Biochemist: A tyrosine at the end of a short helix marks the site on our target, a halobacterial output domain-containing protein from Haloferacales.

The target sequence is: MKTHTFDWKSGSEPSVAIVTAVADTVDKSPSLLPPLQQYIEVDSIDTLLLDSAENGRVIQLSFTYAKTDVTVTSDGYGVVEYGP

The starting minibinder, 94 residues long, is: NNLDKASEKDGIIVIRLYVLVPLPVSKKRMEEIFEDIIKALEKAGEKSEAHARLLEGTKKRFEELKKIYDEEELNKVIKEKNKEPIVVRSPIKQ

Here is the predicted structure of the unmutated complex.
């Protein structure tokens, strides 16, 4: 089990932060990962997270991506869990 | 989580959305929170099947909570619903 925490508010789009964190966790170039868009609608997740953070609503979203478990919270917290 | 990873092997992902209403809450404030997140889900895009199901599930929860007029009962139900995600299963696109 590998666990990698990340902050999605400090950089560009939340989706970019997610892909970067997953790539780091699985020790691959982001270009070797399947496109996040195949798993979840990228514009939707980016809009939902940014709008929720801006408006102070508290949400948590979790999903599977590239054989990892991704969890993101509207306060900017993210975590990737990988392996048995 | 192991069930989620097994579902990905079968070409299905599980998406969980937790709407975390701060407690205690008035009925009016609960309605404002849900109306706001429904607008955010509508703004997020219209062509995603997973998004449409998240929106539908959120609207359904809102309608269930709107039927509760006693605020003490409302807060008890919300405490439990904060622990229950809106769950969508979606095929991984090619």

Structural biologist: All the structures and binding changes here are computed, not measured. The binder's first strand pairs with target residues V58 to S62, its second helix lies against the target helix bearing S44 to D51, and its first helix and tail approach target Y39. Each variant edits the incumbent, the best binder so far.

Biochemist: Is K43L a predicted gain, loss or neutral?

Structural biologist: Neutral, so the incumbent stays. In the second helix, K43 rests against target T47 and forms a salt bridge with target D51. Leucine keeps neither contact, suggesting both are dispensable.

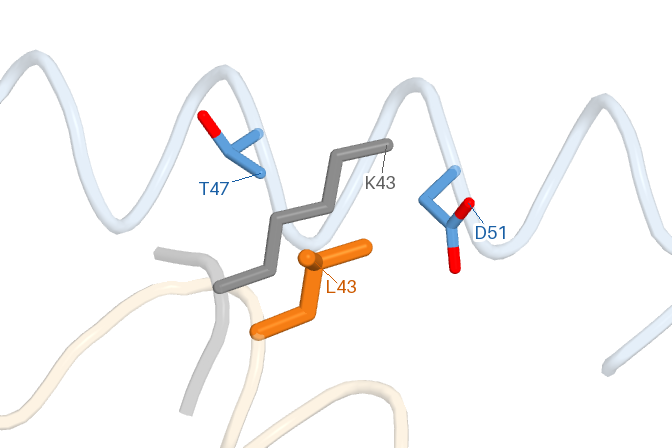
K43L beside target T47 and D51, with the old side chain gray, the new one orange and target residues blue. In every panel, a dashed line is a polar contact in that particular model; the description keeps to bonds found in a majority of the models.

Biochemist: Would S48R make binding worse or better?

Structural biologist: Neither, by prediction. The loop serine touches target E41. Arginine reaches further, adding target I40 and hydrogen bonds to the target backbone at Q37 and Y39, but these bring no evident benefit.

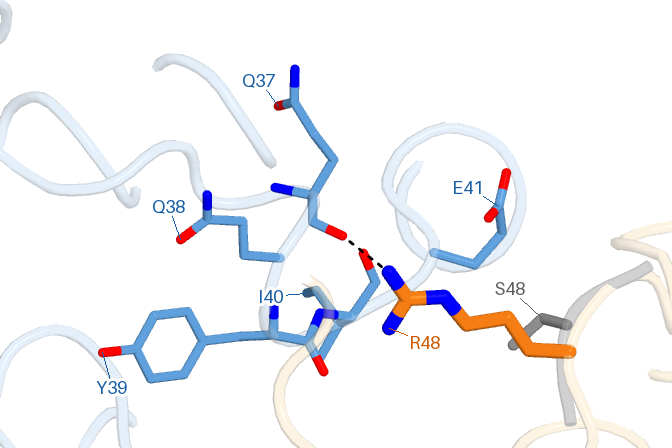
S48R with target Q37 through E41.

Biochemist: Does N1H make the association less stable?

Structural biologist: No, predicted stability is about the same. The terminal asparagine only grazes target D69, and histidine has no lasting contact. Binder K5 also loses its salt bridge to D69, apparently at little cost.

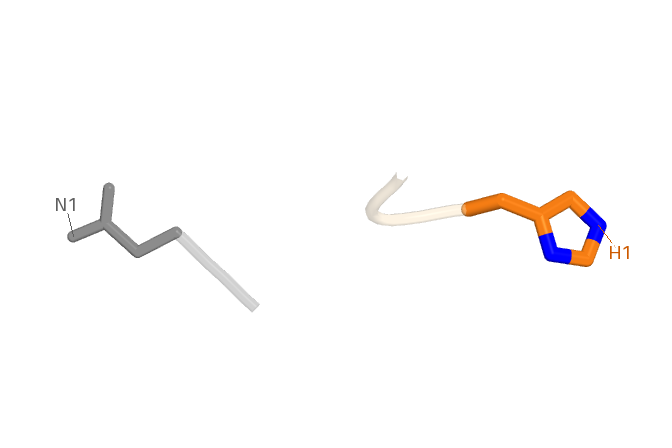
N1H, with the old binder overlaid on the new pose and no target residue close enough to draw.

Biochemist: Tell me whether L17K affects binding.

Structural biologist: It seems to: predicted binding weakens greatly. L17 extends from the paired strand onto target I59 and L61. The lysine variant has no reliable placement, plausibly because a charge is costly to bury against those hydrocarbon side chains.

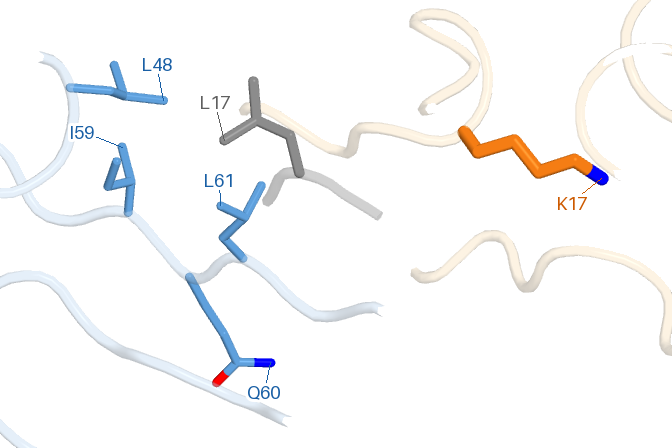
L17K overlaid on the earlier pose, with target L48, I59, Q60 and L61.

Biochemist: Is E8I with R16Y beneficial, detrimental or neutral?

Structural biologist: Strongly detrimental in the model. From the first helix, E8 lies against target Y39 and K67, hydrogen-bonding to Y39 and the target backbone at A66 and K67. Isoleucine cannot make those side-chain bonds and touches target T64 instead. Y16 retains the strand's backbone bond to target S62 and also leans on it. Elsewhere, binder K93 gains a salt bridge to target E41, while binder D36 loses one to target R57. Neither edit can be blamed alone.

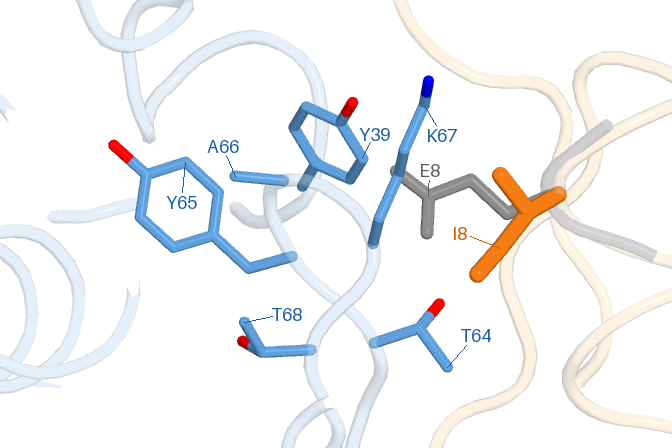
E8I with target Y39 and T64 through T68.

Biochemist: Will the target be held less tightly after E8D?

Structural biologist: No, about equally tightly, as modelled. The shorter acid drops the glutamate's contacts, and the bridge from binder K5 to target D69 goes too. Binder A6 now meets target T68, which may compensate.

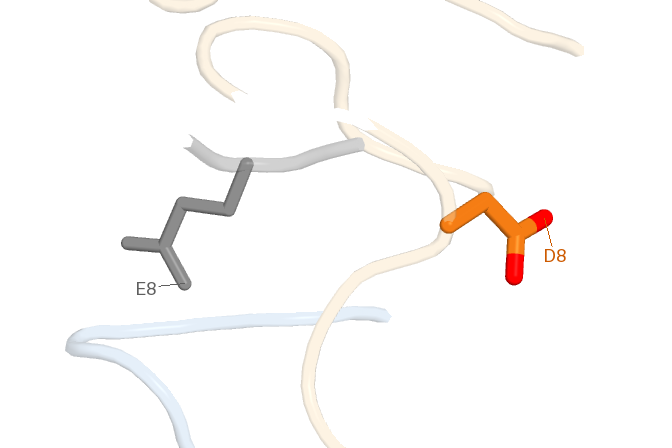
E8D, with the old binder overlaid on the new pose and no target residue close enough to draw.

Biochemist: How would you label L17R?

Structural biologist: A large predicted loss. Leucine's fit against target I59 and L61 gives way to an uncertain pose. As with lysine, a long charged side chain seems unsuited to this greasy patch.

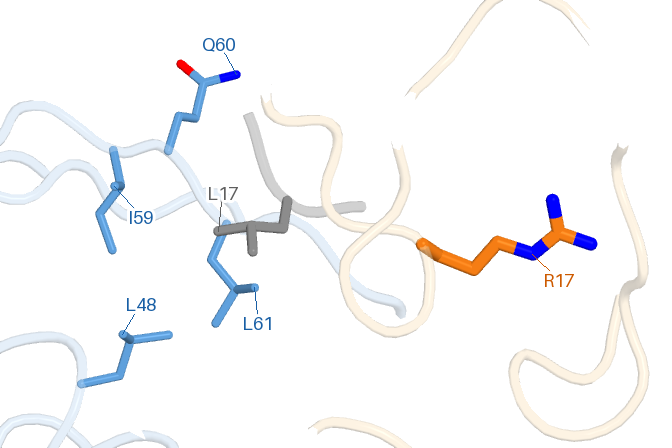
L17R overlaid on the earlier pose, with target L48, I59, Q60 and L61.

Biochemist: Would D4E help or hurt?

Structural biologist: Neither, computationally. D4, in the first helix, sits near the like charge of target D69. Glutamate makes no persistent contact, and binder E8 loses its bond to the backbone of target A66. Any relief from repulsion may be offset.

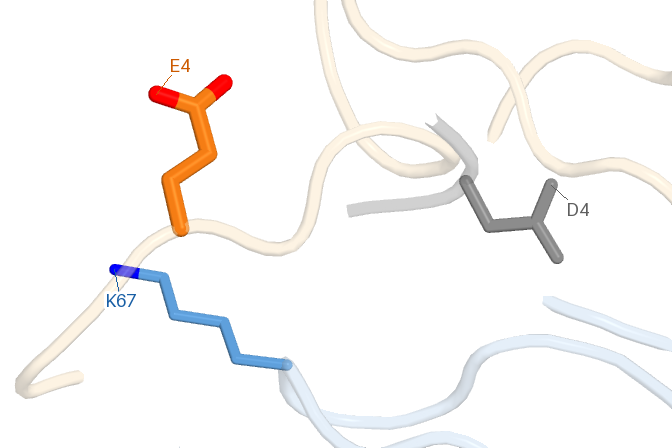
D4E and target K67, with the old binder overlaid on the new pose.

Biochemist: Do E8W and V19M together destabilize the complex?

Structural biologist: Yes, the predicted association is far less stable, with no trustworthy pose. Tryptophan replaces E8's hydrogen-bonding carboxylate with a bulky ring, and methionine lengthens a strand residue that just brushes target V58 and I59. Either could be disruptive.

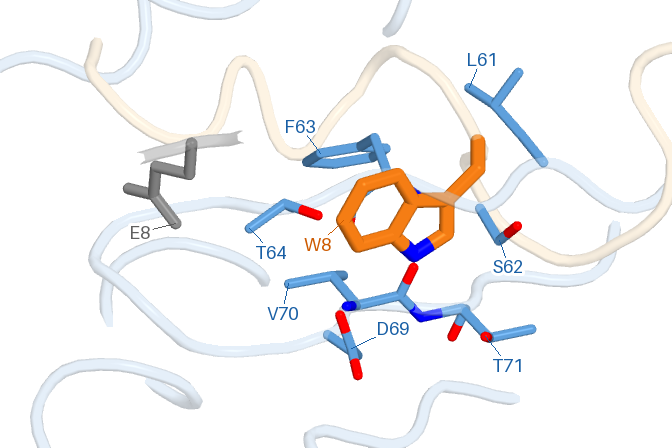
E8W overlaid on the earlier pose, with target L61 through T64 and D69 through T71.

Biochemist: Does N1D with L17Y affect binding?

Structural biologist: It seems to: modelled binding falls sharply, and the pose is unresolved. N1 hardly reaches target D69, whereas tyrosine must fit a large, polar-tipped ring where leucine meets target I59 and L61. I suspect L17Y, though it isn't isolated.

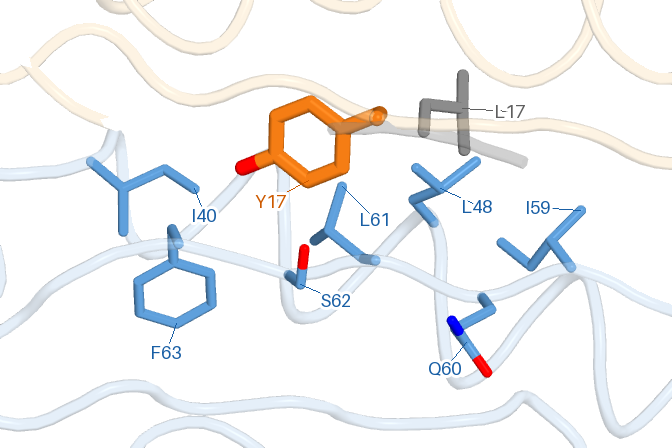
L17Y overlaid on the earlier pose, with target I40, L48 and I59 through F63.

Biochemist: Choose a label for D36R with I92T.

Structural biologist: Heavily detrimental, by prediction, with no dependable pose. D36, in the second helix, pairs with target R57, which arginine could repel. Threonine shrinks the tail's hydrophobic contact with target Q38 and Y39. Their shares can't be separated.

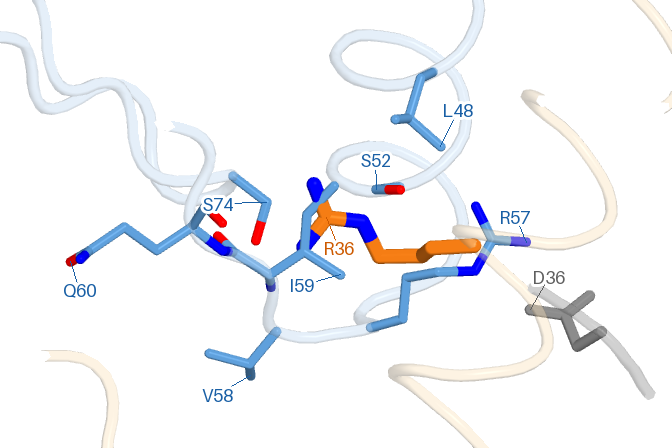
D36R overlaid on the earlier pose, with target L48, S52, R57 through Q60 and S74.

Biochemist: Will E8T with K93E loosen the grip?

Structural biologist: Yes, the predicted hold is looser. Threonine keeps none of E8's contacts. In the tail, K93 lies along target Q38 and bonds to it backbone to backbone, while glutamate merely skims it. Binder K47 newly touches target E41, but both flanks of target Y39 seem to suffer.

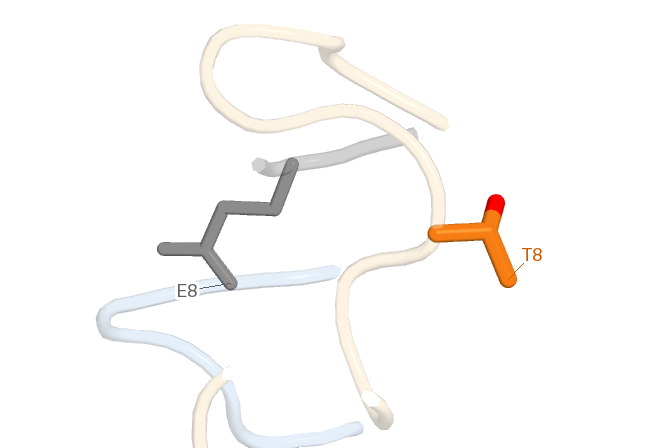
E8T, with the old binder overlaid on the new pose and no target residue close enough to draw.

Biochemist: Gain, loss or neutral for N1Y with L17H?

Structural biologist: A large computed loss, without a credible pose. Tyrosine replaces a marginal contact with target D69, and histidine brings a polar ring to target I59 and L61. The latter is the likelier cause, given the other replacements of L17.

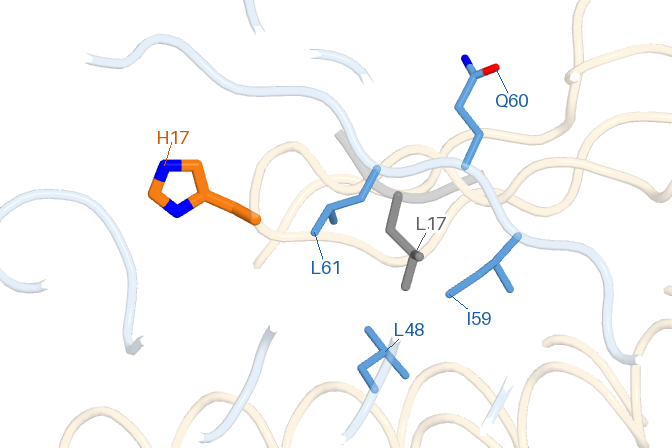
L17H overlaid on the earlier pose, with target L48, I59, Q60 and L61.

Biochemist: Would E46K make binding worse or better?

Structural biologist: Better, in the prediction, and it becomes the incumbent. Neither residue at this loop position makes lasting contact, and binder D36 loses its bridge to target R57, so contacts don't explain it. A more positive binder might suit this acidic target.

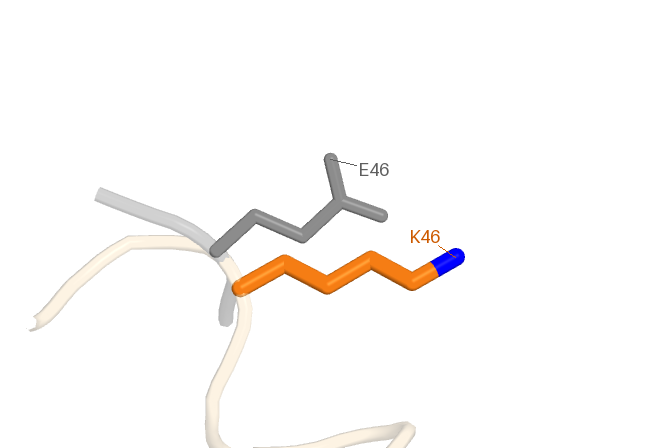
E46K, with no target residue close enough to draw.

Biochemist: On this incumbent, does E8D make the association less stable?

Structural biologist: Yes, less stable as modelled. Aspartate only grazes target K67, giving up the bonds to target Y39 and the backbone nearby. It probably lacks the reach, and this time no new contact appears. An edit tolerated in one background can cost in another.

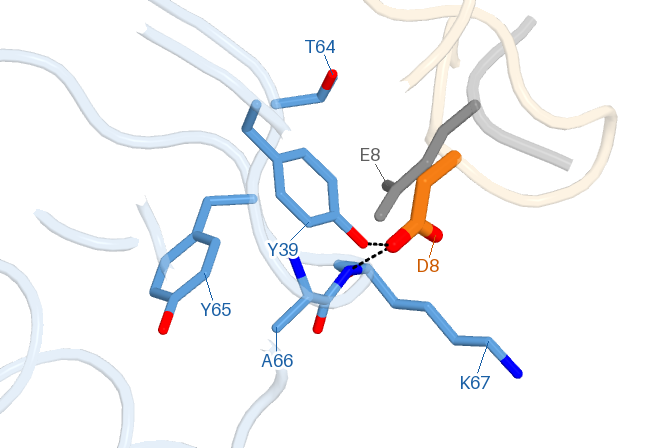
E8D with target Y39 and T64 through K67.

Biochemist: Tell me whether K28E with I37V affects binding.

Structural biologist: It seems to: predicted binding improves, and both second-helix edits join the incumbent. Position 28 stays clear of the target. I37 touches target V58 and I59, valine keeps only I59, and binder L20 gains contact with target R57 and I59. The smaller side chain may let that loop settle closer, but neither edit is tested alone.

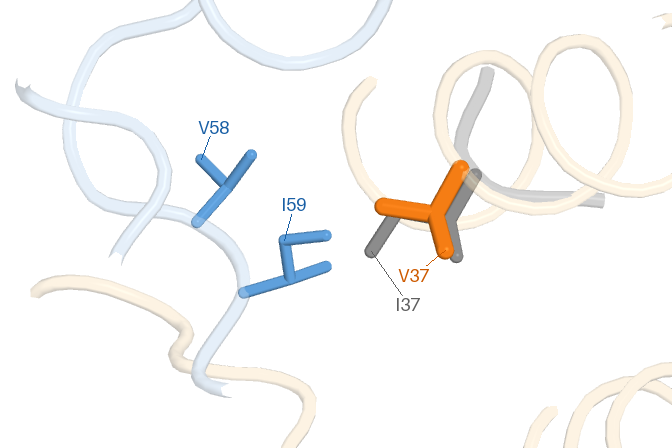
I37V with target V58 and I59.

Biochemist: Is E80K beneficial, detrimental or neutral?

Structural biologist: Detrimental, by prediction. This fourth-helix position has no stable target contact before or after, so the cause is unclear. Adding positive charge is evidently no general recipe.

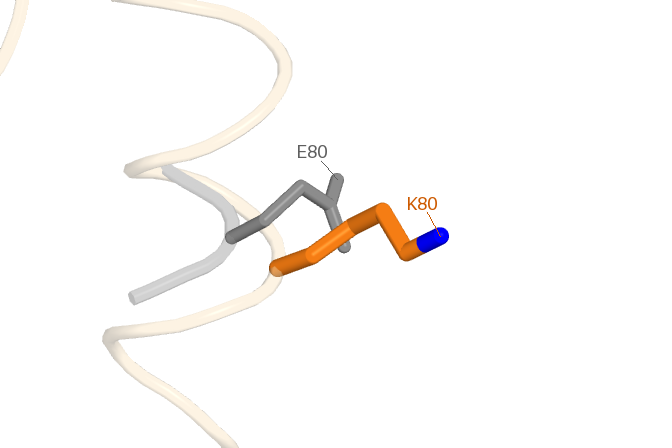
E80K, with no target residue close enough to draw.

Biochemist: Will the target be bound less tightly after L41I with K93R?

Structural biologist: Yes, less tightly in the model. Second-helix L41 nestles against target L48, which isoleucine scarcely reaches, although binder A44 now does. R93 retains the contacts with target Q38 and adds a bridge to target E41. Meanwhile binder E8, I15 and L20 lose touch with target T64, I40 and R57, respectively. Poorer packing may outweigh the bridge, though the edits aren't separated.

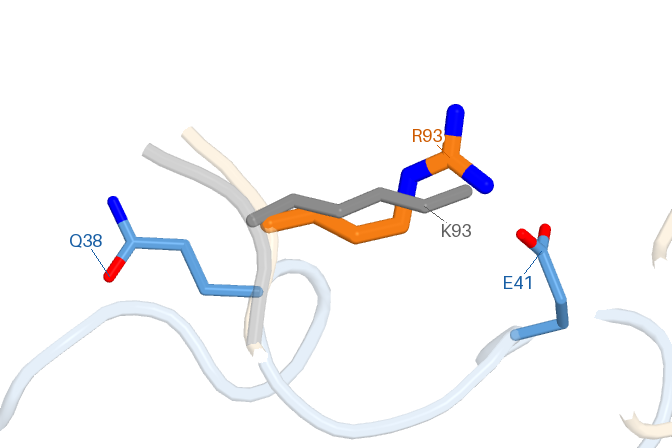
K93R with target Q38 and E41.

Biochemist: How would you label I13A?

Structural biologist: A predicted loss. On the first strand, I13 spans target Y39 and F63, while alanine reaches only Y39. Binder V14 gains backbone bonding to target T64, but binder E8 slips off T64, and binder L20 off target R57 and I59. Hydrophobic bulk here seems to help seat the strand.

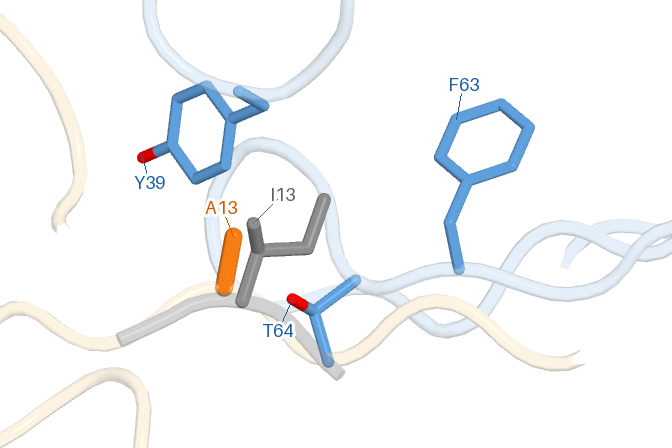
I13A with target Y39, F63 and T64.

Biochemist: Which design is best overall?

Structural biologist: The one carrying K28E, I37V and E46K. Its predicted binding is far better than the start's, and its modelled interface is confident.

Its sequence is: NNLDKASEKDGIIVIRLYVLVPLPVSKERMEEIFEDVIKALEKAGKKSEAHARLLEGTKKRFEELKKIYDEEELNKVIKEKNKEPIVVRSPIKQ

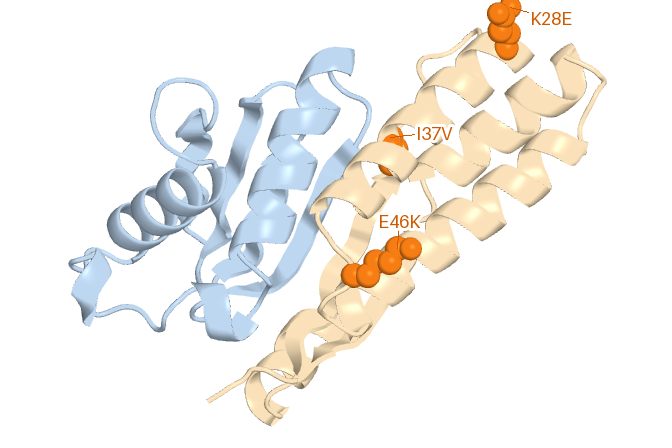
The final complex, with the target pale blue, the binder pale orange and side chains differing from the start as orange spheres.

Biochemist: So what does this target want from a binder?

Structural biologist: The predictions favor a strand whose backbone pairs with target V58, Q60 and S62, supported by hydrophobic side chains. Keep binder L17 against target I59 and L61, and something as substantial as binder I13 against target Y39 and F63. Glutamate at binder position 8 suits target Y39 and the backbone at A66 and K67. With less certainty, they favor binder V37 and L20 near target I59, binder L41 on target L48, and binder I92 and K93 by target Q38.

They argue against charge at binder position 17, probably rings there too, and against trimming positions 8 or 13. Individual salt bridges appear less dependable than close packing, and charge changes away from the interface need judging one by one.